The binder covers a helical face of an ACAD9/ACADV-like C-terminal domain-containing protein from a Verrucomicrobiota bacterium. This surface has a largely hydrophobic center bordered by polar and charged side chains.

Target sequence: MPVQGDQLRGHARQLGHLIRRFNFAVNRALITYREPILDMQLVQERIANAAMDLFASTCVLSRLDGEIQFARRNGDAAAPDHSAANLFLRQSFRRIRGFLAGLTNNDDKSVLATADSCLVEPHS

Starting design, an 81-residue minibinder with three helices: MRRERGRELREAFSRLKRIFERLEREEPDPEEREDLREDIEDLAAVVELFLGGAEDLDPEEVRRILRRFRERDARRFARRR

This is the structural model for those sequences.
């Protein structure tokens, strides 16, 4: 089992990679969609959800770091259980990857066209 | 967005930068370190935009963020041959 410092470092590396991917994916969406991105709510939602998960992950990582540093200063012989933070980060990173993958590779046109069809003709 | 949320946001990303600085002793590439710092600042700008209200994004703020990203990409591209 890795020591808690190694787990923190692993999470920090993944978070850094995802932040870089976020900025790359947003720039790619800009190039693809240009000004129309201001009206593309499904794309905006994916950006927002990824950004919020990145923010939440930042807060969780900071708390985890603080708990580890506090335990070290108090001569910690038994490390606290951080399993909830580790699980949240793994799940958050998975969600972020999904949101970013869907910024330019998605079915939005088909989804919107299908929804419009259902609203106008429920029993065609 | 309320000023309380803006302060919490900036504090959280400042703490993240300090964590990365402490761990950076293992990262040998200074260009990658600086790019990461920029990426964190850009992320903070996007988070501030969406925390301010999901119903009505301010088009001027969105355009400013888009320009910021474009200029960053141009600078990073210019470093290549």

All structures and binding changes described here are computed, not measured. Every swap is made in the binder and compared with the current lead, the best design up to that round.

## Round 1: Asp39 to Asn

Asp39, in helix 2, packs against target Arg20, forms a salt bridge with it and has a backbone hydrogen bond with target Asn23. With Asn here, predicted binding is enhanced, and this design becomes the current lead.

Asn39 gives up the salt bridge, keeps the other contacts and adds packing against target Asn23. Binder Arg76 also no longer sits near the like-charged target Arg20. A neutral amide may fit this polar patch better than a carboxylate.

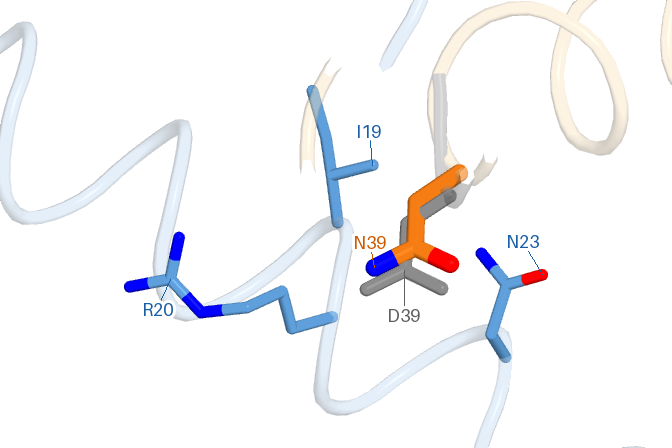
Asp39 to Asn beside target Ile19, Arg20 and Asn23, with the old side chain gray, the new one orange and target residues blue. The close-ups each come from a single predicted structure, whose polar contacts are dashed; the text follows the consensus of the predictions, so the two can differ.

## Round 2: Leu36 to Phe

Leu36, in helix 2, rests on target Gly16, Ile19 and Arg20. The swap to Phe is predicted to be highly unfavorable to binding.

Phe36 loses target Arg20, binder Val47 loses target Met52 and Phe55, and binder Arg25 approaches the like-charged target Arg9. In this background, the larger ring may disturb the seating of helix 2.

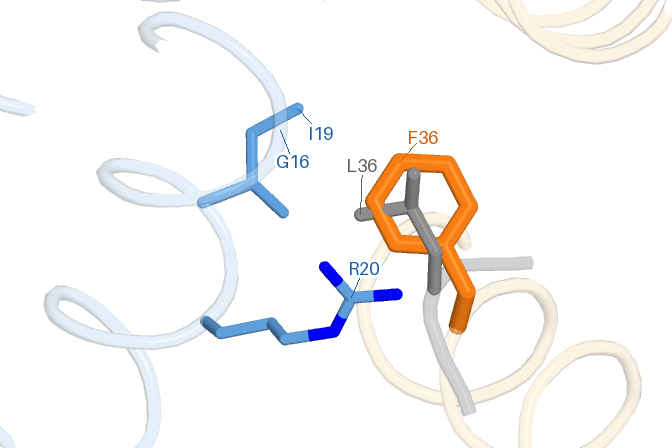
Leu36 to Phe with target Gly16, Ile19 and Arg20.

## Round 3: Leu23 to Glu and Ala54 to Arg

Leu23, in helix 1, has a backbone hydrogen bond with target Arg9, while Ala54, in a loop, makes no lasting contact. The pair greatly loosens the binder's modelled hold.

No reliable bound arrangement emerges, and this round cannot separate the two swaps.

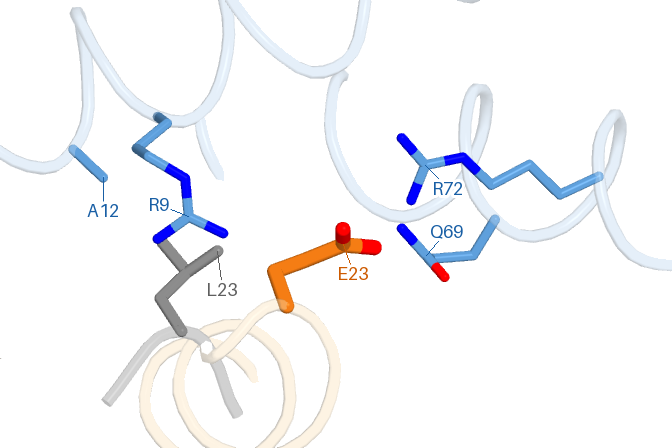
Leu23 to Glu, overlaid on the earlier pose, near target Arg9, Ala12, Gln69 and Arg72.

## Round 4: Glu32 to Ala and Asp42 to Gln

In helix 2, Glu32 forms a salt bridge with target Arg20, and Asp42 grazes target Asn23. Together, the swaps are expected to weaken the complex severely.

The binder's placement becomes uncertain. Removing two negative charges near target Arg20 may be costly, although neither swap is tested alone.

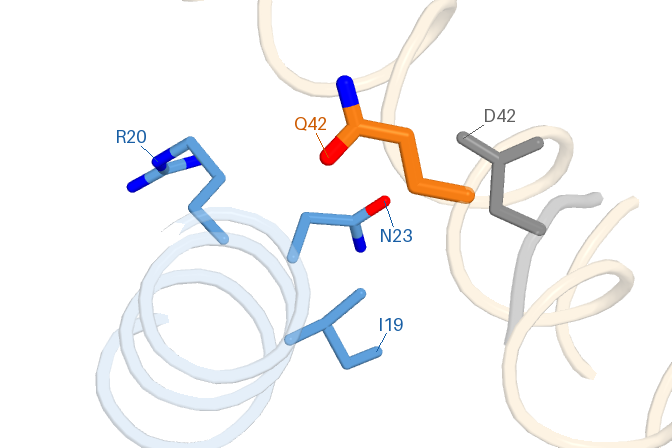
Asp42 to Gln, overlaid on the earlier pose, near target Ile19, Arg20 and Asn23.

## Round 5: Glu8 to Val and Ile40 to Trp

Glu8, in helix 1, has no consistent partner, while Ile40, in helix 2, packs against target Ile19. This variant is classed as strongly reducing predicted affinity.

It finds no dependable docking position. Trp may be too bulky for the space beside target Ile19, but Val8 could also contribute.

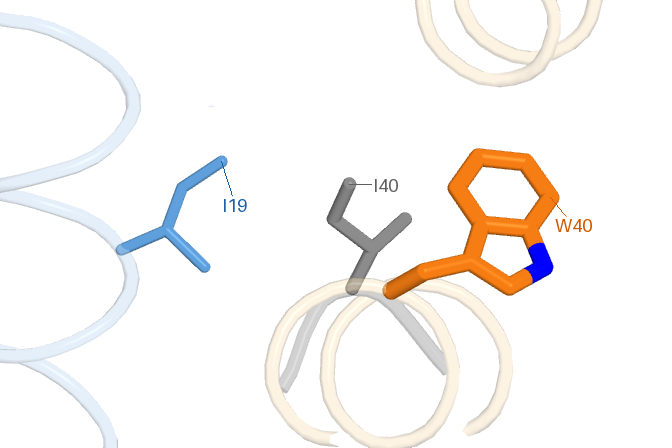
Ile40 to Trp, overlaid on the earlier pose, beside target Ile19.

## Round 6: Leu23 to Glu

Leu23, with its backbone hydrogen bond to target Arg9, is now replaced alone. Against the current lead, computed binding is far worse.

Glu23 packs against target Arg9 and forms a salt bridge with it, while binder Leu36 loses target Gly16. The ion pair apparently cannot replace a hydrophobic side chain, and this swap could by itself account for round 3.

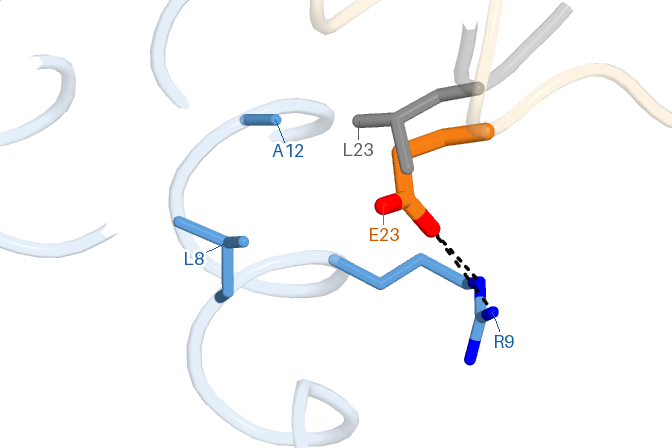
Leu23 to Glu with target Leu8, Arg9 and Ala12.

## Round 7: Leu9 to Ile and Leu36 to Phe

Leu9, in helix 1, lies against target Phe55, and Leu36 against target Gly16, Ile19 and Arg20. With both swaps present, modelled binding is enhanced, and both enter the current lead.

Ile9 and Phe36 retain all these partners. Binder Phe20 gains target Leu15, binder Val46 gains target Ala51, and binder Asn39 now hydrogen-bonds to target Asn23 through side chains. Only Ile9 distinguishes this design from round 2, so its branched shape may let the helices accommodate the Phe36 ring. Ile9 is not tested without Phe36.

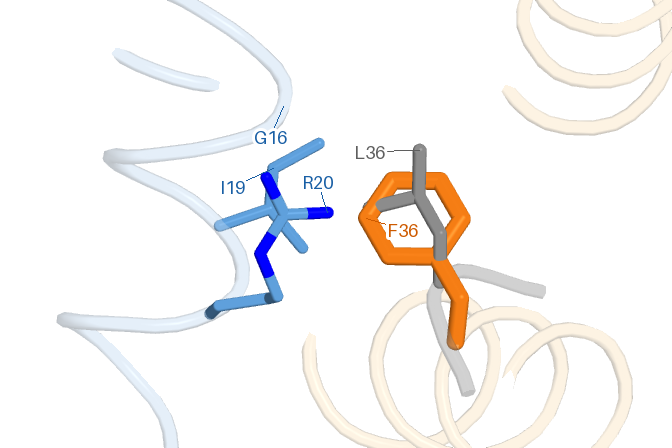
Leu36 to Phe with target Gly16, Ile19 and Arg20.

## Round 8: Leu23 to Glu and Asp73 to Arg

Leu23 now packs against target Leu8, and Asp73, in helix 3, against target Asn27. The combination is predicted to be very unfavorable to binding.

Arg73 keeps its partner. Glu23 trades target Leu8 for a salt bridge with target Arg9 and lies near the negative target Asp65. Round 6 makes Glu23 the likelier cause.

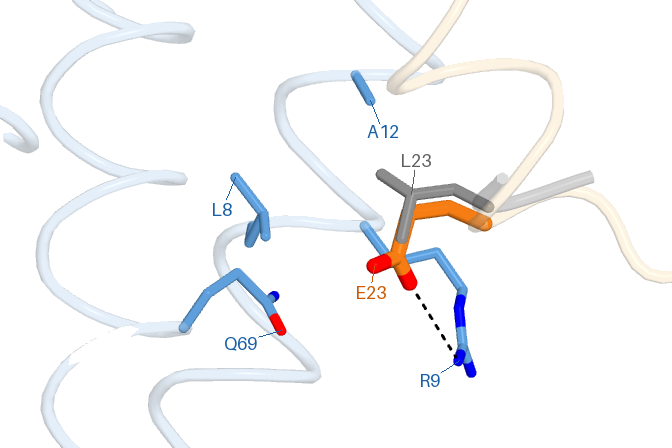
Leu23 to Glu with target Leu8, Arg9, Ala12 and Gln69.

## Round 9: Asp73 to Arg

Asp73, which touches target Asn27, is swapped alone. The modelled hold is neither tighter nor looser, so the lead keeps Asp.

Arg73 still meets target Asn27 and also reaches target Ile31. Tolerance of opposite charges suggests that charge matters little here.

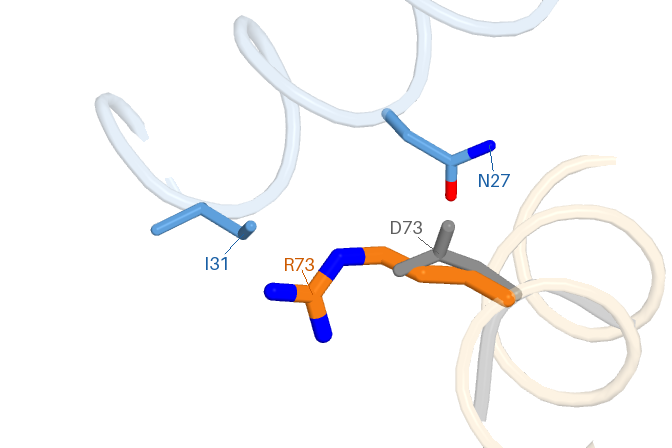
Asp73 to Arg with target Asn27 and Ile31.

## Round 10: Leu23 to Glu

Leu23, resting on target Leu8, is the only residue changed in the updated lead. The swap is expected to weaken the complex greatly.

Glu23 touches target Leu8 and Arg9 but forms no salt bridge, and it again sits near target Asp65. A carboxylate probably suits this partly hydrophobic site poorly, which would also explain round 8.

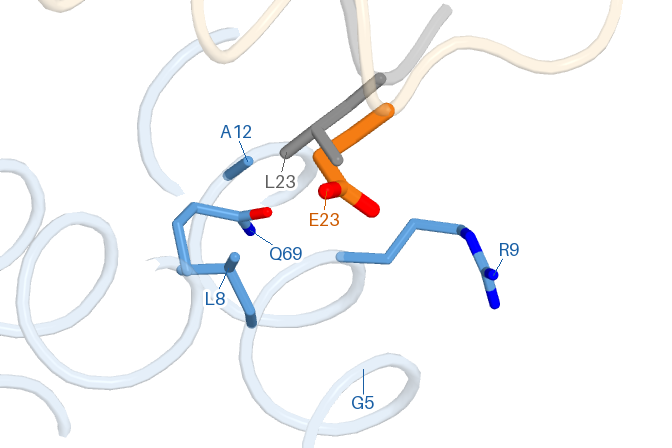
Leu23 to Glu with target Gly5, Leu8, Arg9, Ala12 and Gln69.

## Round 11: Ala54 to Arg

Ala54 sits in the loop after helix 2 without a regular partner. The Arg variant is classed as neutral for predicted affinity and is not retained.

Arg54 only brushes target Glu45, probably too lightly for their opposite charges to matter.

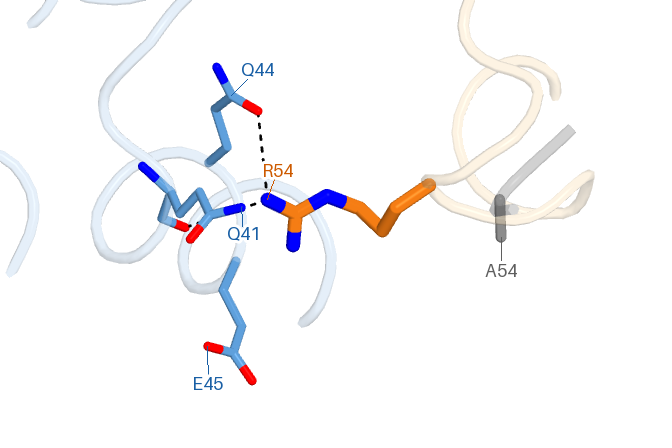
Ala54 to Arg near target Gln41, Gln44 and Glu45.

## Round 12: Phe69 to Tyr and Arg70 to Asp

In helix 3, Phe69 packs against target Phe22, Asn23 and Val26, while Arg70 skims target Asn27 and Leu30. Relative to the current lead, computed binding is worse.

Tyr69 loses target Phe22, Asp70 grazes only target Leu30, and binder Asn39 loses its hydrogen bond to target Asn23. Either the added hydroxyl or the charge reversal could be responsible.

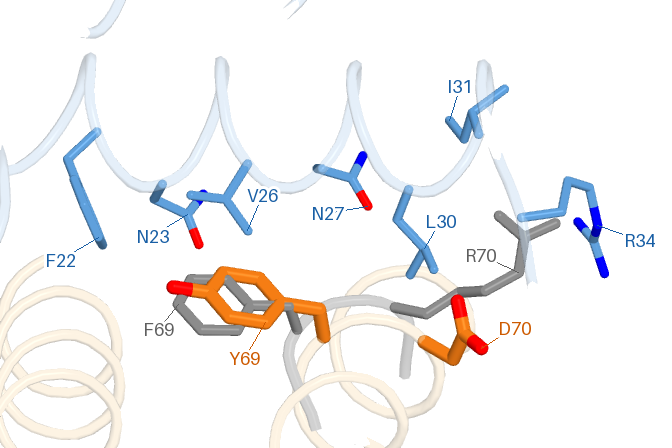
Phe69 to Tyr and Arg70 to Asp, with target residues including Phe22, Asn23, Val26, Asn27 and Leu30.

## Round 13: Ala54 to Arg and Arg70 to Leu

Ala54 has no stable contact, and Arg70 lightly touches target Asn27 and Leu30. In the presence of both swaps, predicted binding is diminished.

Arg54 brushes target Glu45, Ala48 and Asn49. Leu70 packs against target Leu30 and has a backbone hydrogen bond with target Asn27. Since Arg54 alone appears neutral, suspicion falls on Leu70.

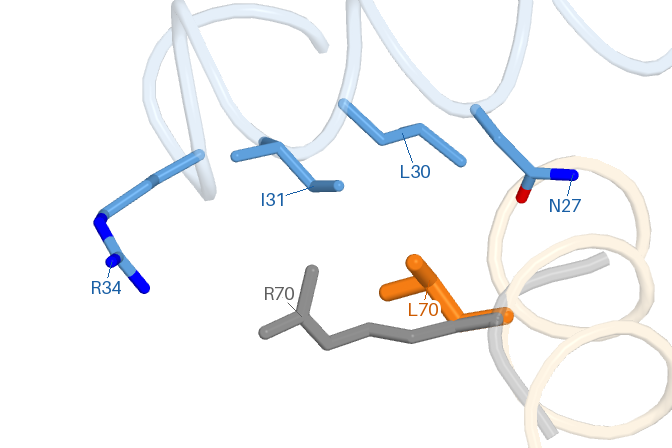
Arg70 to Leu with target Asn27, Leu30, Ile31 and Arg34.

## Round 14: Arg22 to Leu and Val47 to Met

Arg22, in helix 1, forms a salt bridge with target Asp65, and Val47, in helix 2, contacts target Ala51, Met52 and Phe55. The pair seems highly unfavorable to modelled binding.

Leu22 has no lasting partner, and Met47 keeps only target Phe55. Binder Ile9, Phe13 and Phe20 also lose packing contacts. The missing salt bridge, crowding by the longer Met, or both may unseat helix 1.

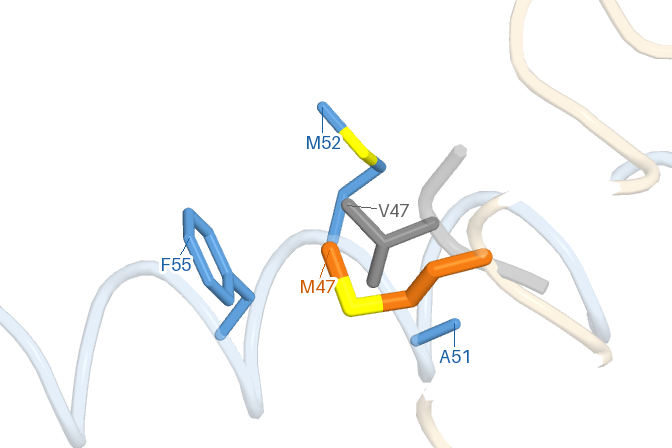
Val47 to Met with target Ala51, Met52 and Phe55.

## Round 15: Arg70 to Leu

Arg70, at the fringe of target Asn27 and Leu30, is changed alone. The binder's predicted hold becomes looser.

Leu70 and binder Phe69 both gain packing against target Leu30, so the contacts do not explain the loss. Arg may help through its charge or by stabilizing the binder, which would also fit round 12.

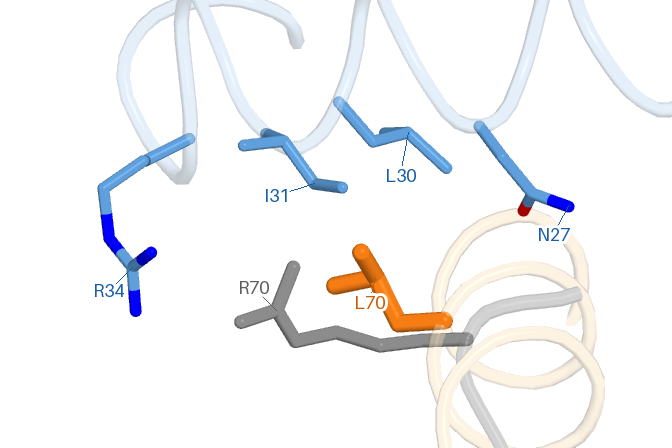
Arg70 to Leu with target Asn27, Leu30, Ile31 and Arg34.

## Round 16: Glu24 to Trp

Glu24, just after helix 1, does not consistently touch the target. Trp here is expected to weaken the complex.

Trp24 only grazes target Arg9, while binder Phe20 loses target Leu15 and binder Phe36 loses target Ile19 and Arg20. The bulky ring may perturb the turn between the helices.

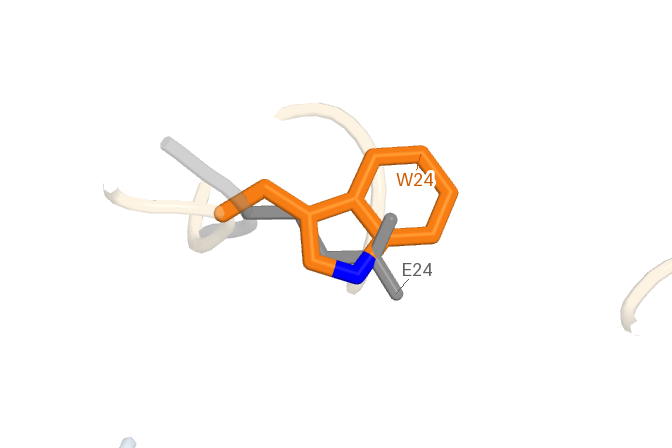
Glu24 to Trp, with no target residue near enough to be drawn.

## Round 17: Leu23 to Arg

Leu23 packs against target Leu8. The Arg variant falls among those that sharply reduce predicted affinity.

No trustworthy bound structure results. Both charges now fare poorly here, suggesting that the hydrophobic character of Leu is what matters.

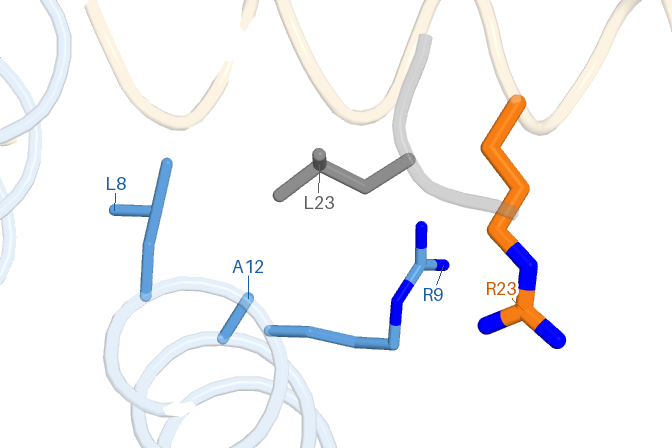
Leu23 to Arg, overlaid on the earlier pose, near target Leu8, Arg9 and Ala12.

## Round 18: Leu57 to Ser

Leu57, in the loop before helix 3, makes only a glancing contact with target Gln44. Compared with the current lead, computed binding is far worse.

Ser57 has no persistent contact, and the binder shifts on the target. Binder Glu26, Glu27 and Glu32 gain salt bridges, but binder Phe20, Leu23 and Phe36 lose packing. Leu57 may support the binder's own fold.

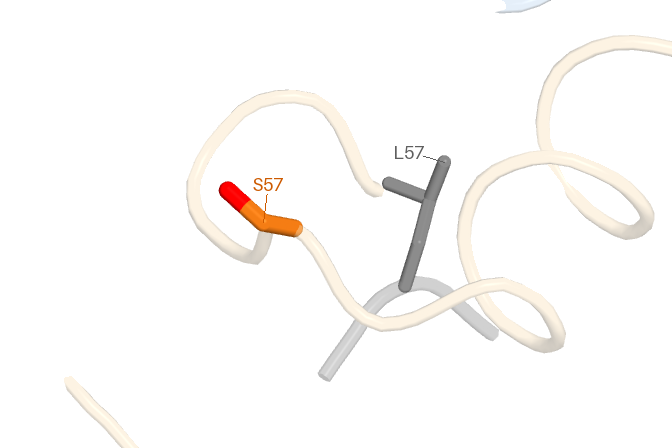
Leu57 to Ser, with the old binder overlaid on the new pose and no target residue near enough to be drawn.

## Round 19: Ile9 to Ala and Val47 to Ala

Ile9 touches target Phe55, and Val47 touches target Ala51, Met52 and Phe55. With both shortened, predicted binding appears unaffected, and the lead stands.

Ala9 still reaches target Phe55, while Ala47 only skims target Ala51. Other contacts rearrange, with binder Phe13 gaining target Leu54 and binder Phe20 losing target Leu15. Repacking may offset the lost bulk.

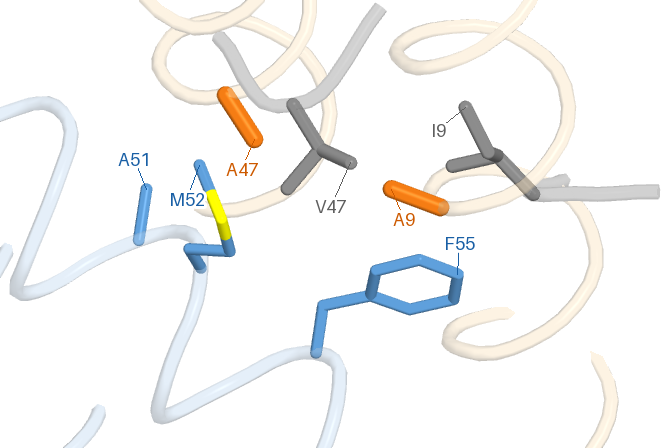
Val47 to Ala and Ile9 to Ala with target Ala51, Met52 and Phe55.

## The final design

The best design comes from round 7 and carries Leu9 to Ile, Leu36 to Phe and Asp39 to Asn. It is predicted to bind far better than the starting design, with a confidently modelled interface.

Final sequence: MRRERGREIREAFSRLKRIFERLEREEPDPEEREDFRENIEDLAAVVELFLGGAEDLDPEEVRRILRRFRERDARRFARRR

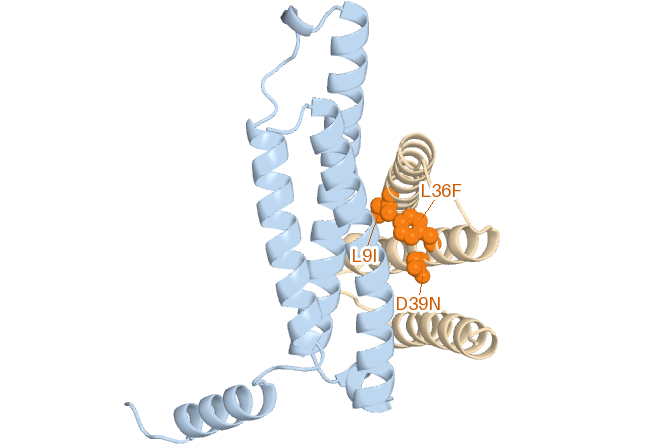
The final complex, with the target pale blue, the binder pale orange and side chains that differ from the start as orange spheres.

## What the predictions favor

The models favor hydrophobic coverage from all three helices. Binder Ile9, Phe13, Val47 and Leu51 surround target Phe55, binder Leu16 and Phe20 cover target Leu15, and binder Phe36, Ile40 and Leu43 meet target Ile19. Binder Phe69 lies against target Phe22 and Val26. Phe36 is favored with Ile9 but not with Leu9, and positions 9 and 47 tolerate shrinking together.

Among polar positions, the predictions favor neutral Asn39 facing target Asn23, and retention of binder Arg70. Binder Arg22, paired with target Asp65, and the acidic binder Glu32 and Asp42 are best kept, although they were changed only in pairs of swaps. Binder positions 54 and 73 accept Arg without predicted benefit.

The predictions argue against charge at binder position 23, Trp at 24 and Ser at 57, and less certainly against Trp at 40 and Met at 47. On this surface, they generally favor preserving hydrophobic packing over adding salt bridges.